Q: The target is a DUF2653 family protein from Neobacillus cucumis: MEMLFNQFDVIDGICVGVATREQIHTEGIDVDLTFHPDFGIGASVRIPHRPLPERLGEQDIKDSIAIYLRDYHNFHPDHLIIDLTFLEPTKTFGASIKVG

The starting binder is a nanobody, numbered sequentially rather than by an antibody scheme: QVQLQESGGGLVQAGGSLRLSCAASGRTFSIEDMGWFRKAPGKEREFVAAINLKNGTIYYADSVKGRFAFSRDNAKNTVYLQMNSLKPEDTAVYYCVAVVVIRDGGVILRIDDYWGQGTQVTVSS

Structure prediction before any mutation:
């Protein structure tokens, strides 16, 4: 089975993963997706009441999506293959999740 | 590219004051945050104070609230840290940091932290 996440789905996954780690609600978490030619896809996350944005790498984003799918959709994280995508012409982000 | 130059460190007795300055140069229009961290020998780098330049919110570590005051010069790309009622535990190398964000529309293409060389603050008892 393959699921396709659009940009909003990826952001929602990051918000849930960060909120779970911080033991807070998702309200007030602000996520900007990033792309760097050498380091790939990442995110800049502002957490309420914390100074400076926290930066997440590609694996951090995949881990957050796995937490989201575990907690809201009962997937086992170890059964997920998550690939992040960035389309340079349109500057759009997404993800492909394979369950196997 | 952003370069940061700290100044104002030195030796002071407990209860004294120092004022640190950090001047930014280069492509400063992309700076979205500025702040101060410190590192004492044998300890991890510790947050001191910062500003979110997009909304003006200033943050302080609990250990310095009420003693340190963060400020900026809007006409210059310079931030200051006024340090009052200094204690021996404030002894550290103080580093200025700037978070630089390059955007294309609503997408961040680059986000980098730039650090100064550090300035030594020593508080004797």
């Amino acid at each position: 089975m393959e699921m396709l996440f659009n940009q909003f789905d990826v952001i929602d996954g990051i918000c849930v993963g960060v909120a779970t780690r911080e033991q807070i609600h998702t309200e007030g978490i602000d996520v900007d997706l990033t792309f760097h030619p050498d380091f790939g896809i990442g995110a800049s996350v502002r957490i309420p009441h914390r100074p400076l944005p926290e930066r997440l790498g590609e694996q951090d984003i995949k881990d957050s999506i796995a937490i989201y799918l575990r907690d809201y959709h009962n997937f086992h994280p170890d059964h997920l293959i998550i690939d992040l995508t960035f389309l340079e012409p349109t500057k759009t982000f997404g993800a492909s999740i394979k369950v196997g | 590219q952003v370069q940061l130059q700290e100044s104002g460190g030195g030796l002071v007795q407990a209860g004294g004051s120092l004022r640190l300055s950090c001047a930014a140069s280069g492509r400063t229009f992309s700076i979205e945050d500025m702040g101060w961290f410190r590192k004492a020998p044998g300890k991890e780098r510790e947050f001191v104070a910062a500003i979110n330049l997009k909304n003006g919110t200033i943050y302080y570590a609990d250990s310095v609230k009420g003693r340190f005051a963060f400020s900026r010069d809007n006409a210059k790309n310079t931030v200051y840290l006024q340090m009052n009622s200094l204690k021996p535990e404030d002894t550290a190398v103080y580093y200025c940091v700037a978070v630089v964000v390059i955007r294309d529309g609503g997408v961040i293409l680059r986000i980098d932290d730039y650090w100064g060389q550090g300035t030594q603050v020593t508080v004797s008892s």

Where is the site?

A: It spans target strands bearing Asp32, Phe35, Arg46 and Arg55, and a loop containing Pro51 and Leu52. All structures and binding effects here are computed, not measured.

Q: Binder Asp33 forms a salt bridge with target Arg46 and touches Leu52; binder Asp104 pairs with target Lys91. Do Asp33Val and Asp104Tyr hurt binding?

A: Yes, predicted binding suffers, and no reliable pose emerges. Removing two charge pairs is the likely cause.

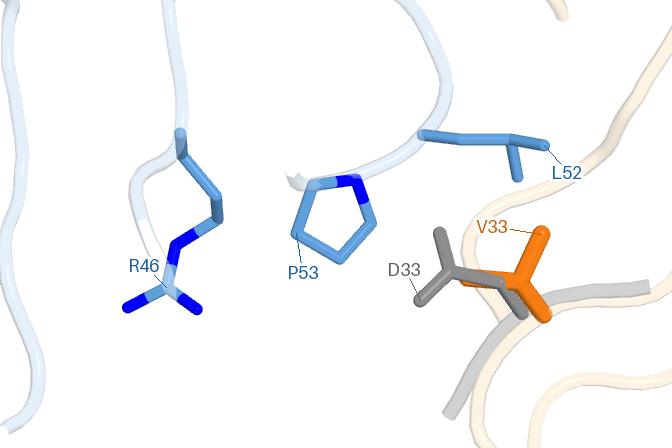
Asp33Val near target Arg46, Leu52 and Pro53, with the old side chain gray, the new orange and the target blue. Each close-up shows one of several predicted models, with close polar atoms joined by dashes; a bond that most other predictions lack is treated as absent in the text.

Q: In CDR3, Val99 grazes target Leu52 and Pro53, and Arg110 grazes Phe35 and His36. If I introduce Val99Ile and Arg110Glu, does binding go down?

A: No, it is predicted to rise, making this the running best. Ile99 brushes target Leu52 and Arg55, Glu110 has no lasting contact, and binder Val107 gains target Phe86. Added negative charge may suit the target's arginines, but neither substitution is isolated.

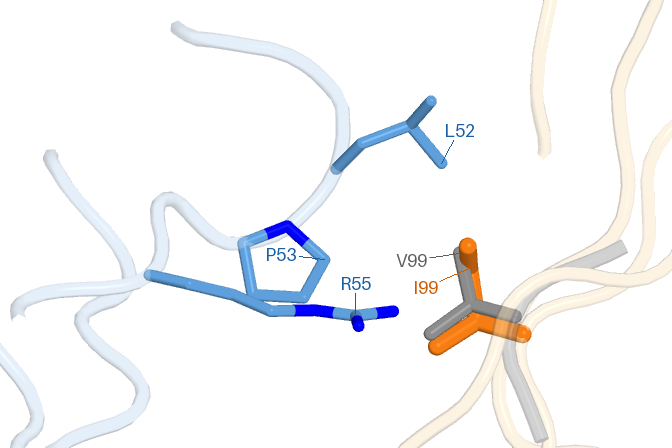
Val99Ile near target Leu52, Pro53 and Arg55.

Q: CDR2's Asn52 just reaches target Arg46. Would Asn52Arg be a step backward?

A: Yes, modelled binding worsens. Arg52 pairs with target Asp30 but presses against Arg46, and binder Tyr59 loses target Arg50. In this pose, repulsion probably outweighs the new bridge.

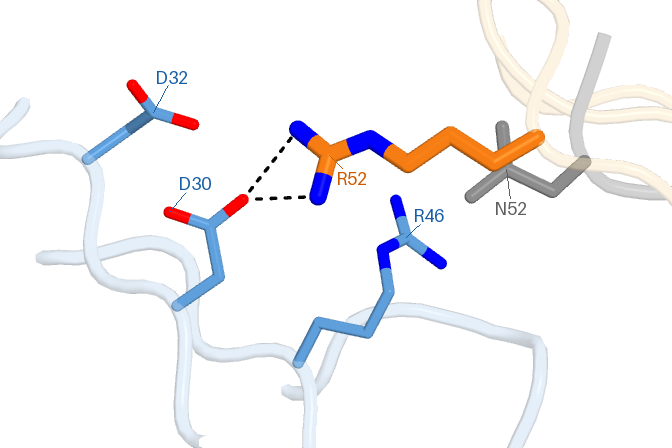
Asn52Arg near target Asp30, Asp32 and Arg46.

Q: Does Asn52Arg with Ile99Leu, changing the light contact with target Leu52 and Arg55, weaken or strengthen binding?

A: It weakens predicted binding, leaving the pose uncertain. Leucine apparently cannot offset the arginine's cost.

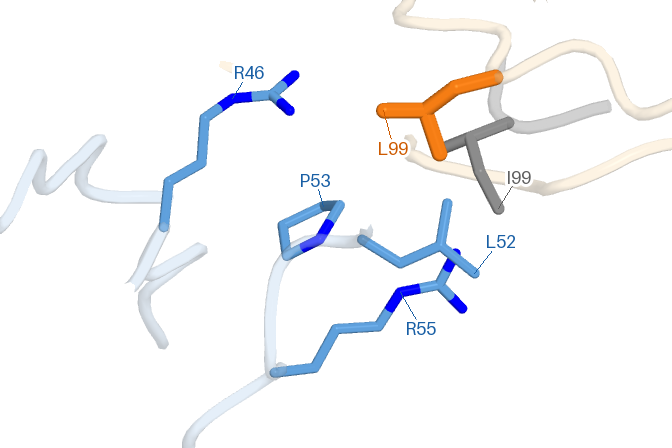
Ile99Leu near target Arg46, Leu52, Pro53 and Arg55.

Q: Does Asp33Gln alone, at CDR1's bridge to target Arg46, push affinity up or down?

A: Far down, by prediction, with no dependable pose. Glutamine is polar but neutral, suggesting that the charge or aspartate's short reach matters.

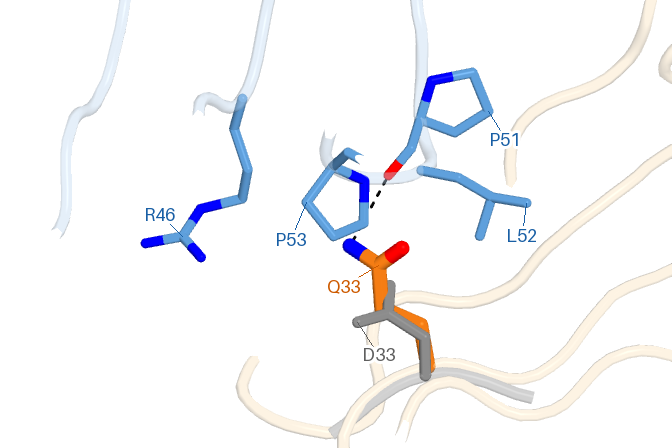
Asp33Gln near target Arg46, Pro51, Leu52 and Pro53.

Q: Binder Asp104 pairs with target Lys91; Ile111 rests on target Arg55 and hydrogen-bonds to it through the backbone. Is the Asp104Ser, Ile111Phe mutant predicted to strengthen or weaken binding?

A: Predicted to weaken it. Phe111 keeps those contacts and adds target Ser44 and Pro53, but Ser104 only skims Lys91. Extra packing may not repay the lost bridge.

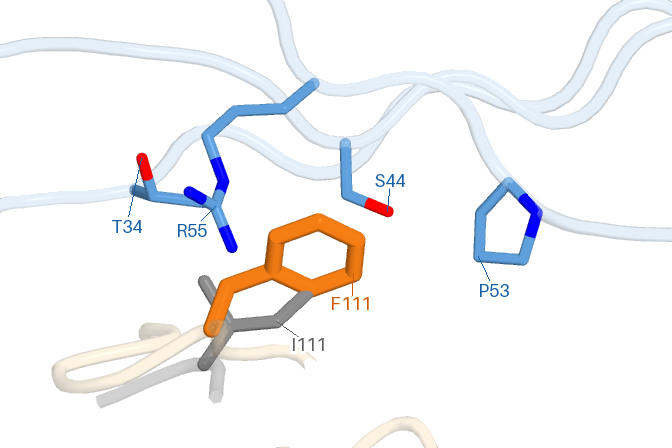
Ile111Phe near target Thr34, Ser44, Pro53 and Arg55.

Q: Do Asp33Pro and Asp104Thr, replacing the partners of target Arg46 and Lys91, hurt binding?

A: Yes, badly in the prediction, and placement becomes unclear. Both charges vanish, and proline may also distort the backbone.

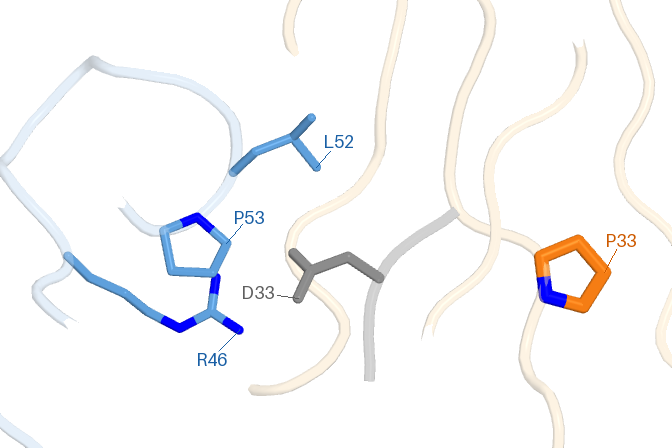
Asp33Pro, laid onto the earlier design's pose, near target Arg46, Leu52 and Pro53.

Q: If I introduce Asp104Gly, at the bridge to target Lys91, and Leu109Ile, which changes a faint contact with target Phe35 and His36, does binding go down?

A: Yes, predicted binding drops sharply, without a credible pose. Glycine removes the charge and may loosen CDR3; isoleucine's share is unknown.

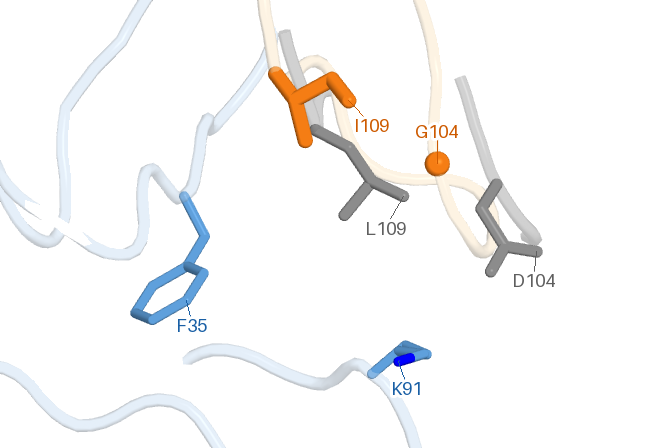
Leu109Ile and Asp104Gly near target Phe35 and Lys91.

Q: Binder Asn52 borders target Arg46, and Tyr59 lies against target His49, Arg50 and Pro51. Would Asn52Lys with Tyr59Lys be a step backward?

A: Yes, a large predicted one, with no settled pose. It probably costs aromatic packing while bringing positive charges toward arginines.

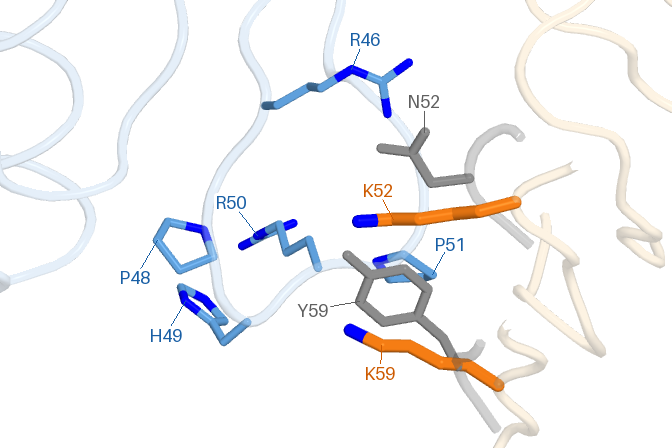
Tyr59Lys and Asn52Lys near target Arg46, Pro48, His49, Arg50 and Pro51.

Q: Do Asp33His and Asp104Gly, again opposite target Arg46 and Lys91, weaken or strengthen binding?

A: They greatly weaken computed binding, and the pose is doubtful. Neither residue supplies the negative charge those partners seem to favor.

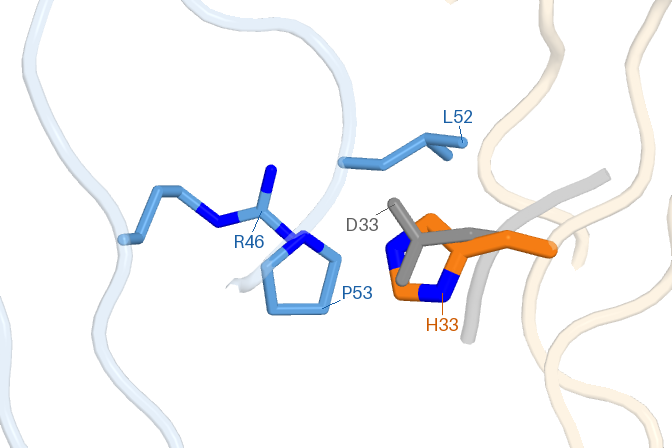
Asp33His near target Arg46, Leu52 and Pro53.

Q: Binder Arg103 pairs with target Asp32, and Ile111 leans on target Arg55. Do Arg103Asn and Ile111Gln push affinity up or down?

A: Steeply down, the prediction says, with no trustworthy pose. Losing a charge pair, hydrophobic packing or both could explain it.

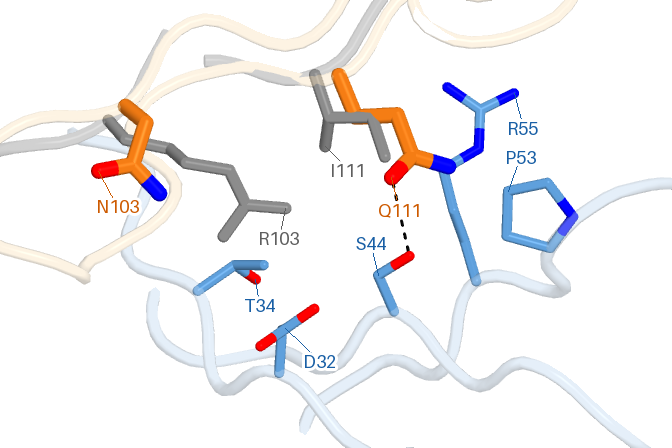
Ile111Gln and Arg103Asn near target Asp32, Thr34, Ser44, Pro53 and Arg55.

Q: Binder Ile108 touches target Asp32 and Thr34 and makes backbone hydrogen bonds with Leu33 and Phe35. Is Ile108Trp, plus Ile111Thr beside target Arg55, predicted to strengthen or weaken binding?

A: Predicted to weaken it greatly, leaving the pose unresolved. Tryptophan may crowd the backbone pairing, while threonine offers less hydrophobic surface.

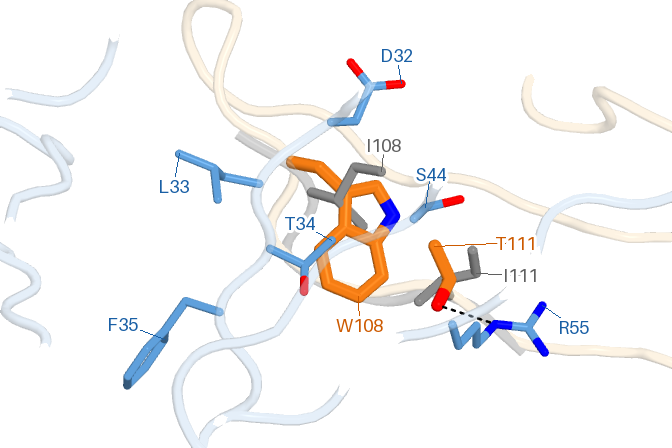
Ile108Trp and Ile111Thr near target Asp32, Leu33, Thr34, Phe35, Ser44 and Arg55.

Q: Do Tyr59Phe, against target His49, Arg50 and Pro51, and Arg103Gly, at the bridge to target Asp32, hurt binding?

A: Yes, predicted binding falls. Phe59 keeps its contacts, while Gly103 holds none. Binder Glu32 gains a bridge to target Arg46, and Ile111 gains target Thr34 and Ser44, but losing Arg103 plausibly costs more.

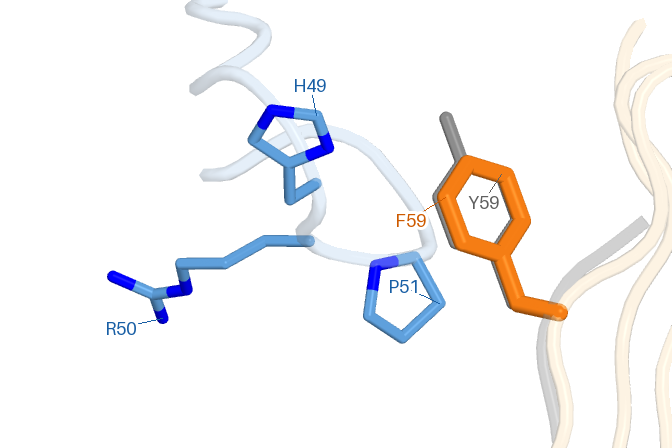
Tyr59Phe near target His49, Arg50 and Pro51.

Q: If I introduce Asn52Gln and Leu109Glu, changing light contacts with target Arg46 and with Phe35 and His36 respectively, does binding go down?

A: Yes, modelled binding plunges and no clear pose remains. Such faint contacts explain little, though a charge may sit poorly beside Phe35.

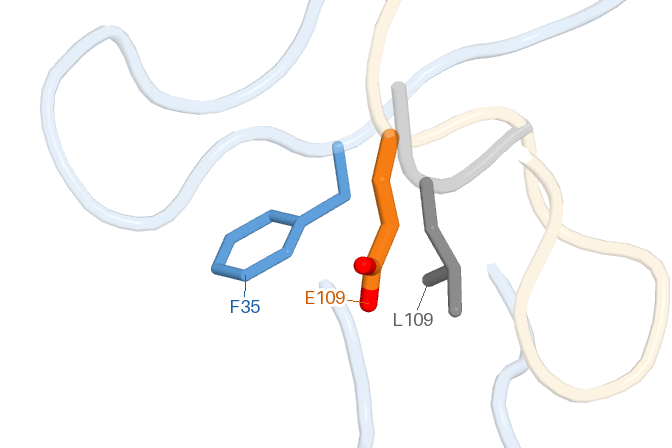
Leu109Glu near target Phe35.

Q: Binder Glu32, in CDR1, only grazes target Arg46. Would Glu32Ile be a step backward?

A: Yes, predicted binding worsens greatly, with no firm pose. An acid near Arg46 seems valuable even without close contact.

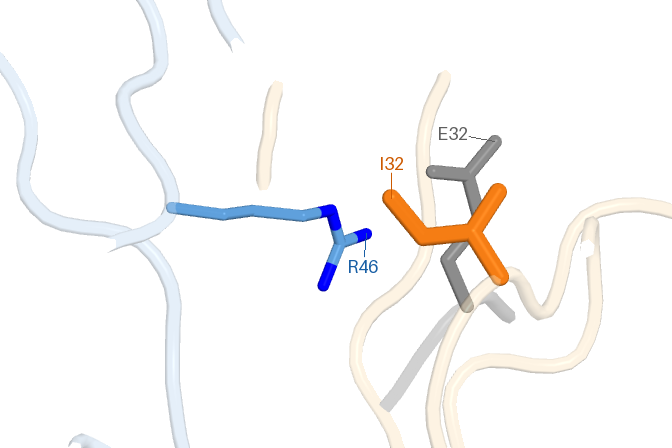
Glu32Ile near target Arg46.

Q: In CDR2, Ala50 touches target Leu52, and Asn52 brushes Arg46. Do Ala50Val and Asn52Arg weaken or strengthen binding?

A: They strengthen predicted binding and join Ile99 and Glu110 in the running best. The pose shifts: Val50 meets target Pro51, and Arg52 hydrogen-bonds to the backbones of target Gly28 and Arg46. Binder Phe37 gains target Pro51, Lys54 pairs with target Asp30, Tyr59 trades target Arg50 and Pro51 for Pro48, and Asp33 leaves target Leu52. Since Asn52Arg alone fares worse, valine probably enables a pose that accommodates it.

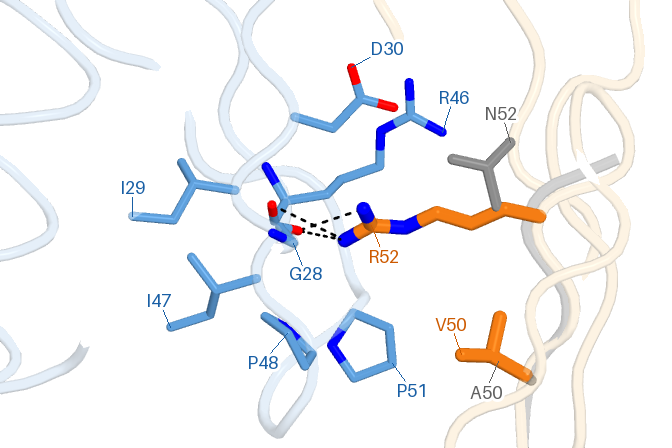
Asn52Arg and Ala50Val, with the old binder laid onto the new pose, near target Gly28, Asp30, Arg46 and Pro51.

Q: Does Glu32Asp, shortening the binder acid that grazes target Arg46, push affinity up or down?

A: Up, by prediction, so it is kept. Binder Asp32 forms a salt bridge with Arg46, which apparently outweighs its closeness to the target's own negative Asp32.

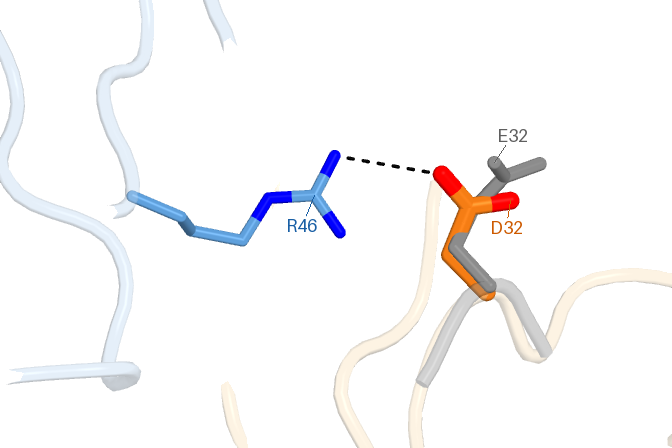
Glu32Asp near target Arg46.

Q: Which design is best overall?

A: This last mutant, carrying Glu32Asp, Ala50Val, Asn52Arg, Val99Ile and Arg110Glu. Its predicted binding far exceeds the start's, and its interface is confidently modelled: QVQLQESGGGLVQAGGSLRLSCAASGRTFSIDDMGWFRKAPGKEREFVAVIRLKNGTIYYADSVKGRFAFSRDNAKNTVYLQMNSLKPEDTAVYYCVAIVVIRDGGVILEIDDYWGQGTQVTVSS

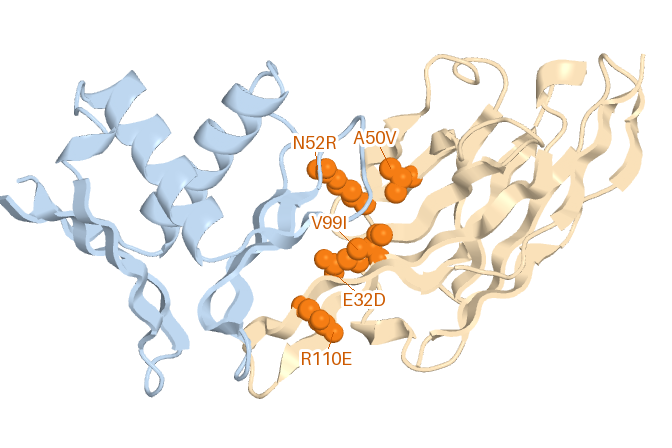
The final complex, with the target pale blue, the binder pale orange and side chains that differ from the start as orange spheres.

Q: What does this target want from a binder?

A: The predictions favor acids facing its arginines: binder Asp32 and Asp33 at Arg46, and Glu110 and Asp112 at Arg55. Binder Lys54 complements target Asp30, and Arg52 is favored only alongside Val50.

They also favor hydrophobic cover for the target's Pro51 and Leu52, from binder Phe37, Phe47, Val50, Ile99 and Trp115, with an aromatic at 59 against target Pro48. In CDR3, hydrophobic Val107, Ile108, Leu109 and Ile111 line the target's strands, with Ile108 pairing backbones with target Phe35.

Avoid removing the acid at binder position 32 or 33. Bulk at 108 and polar residues at 109 or 111 look risky, though they appear only in combinations. So does replacing Arg103 or Asp104, although their salt bridges are absent from the final pose.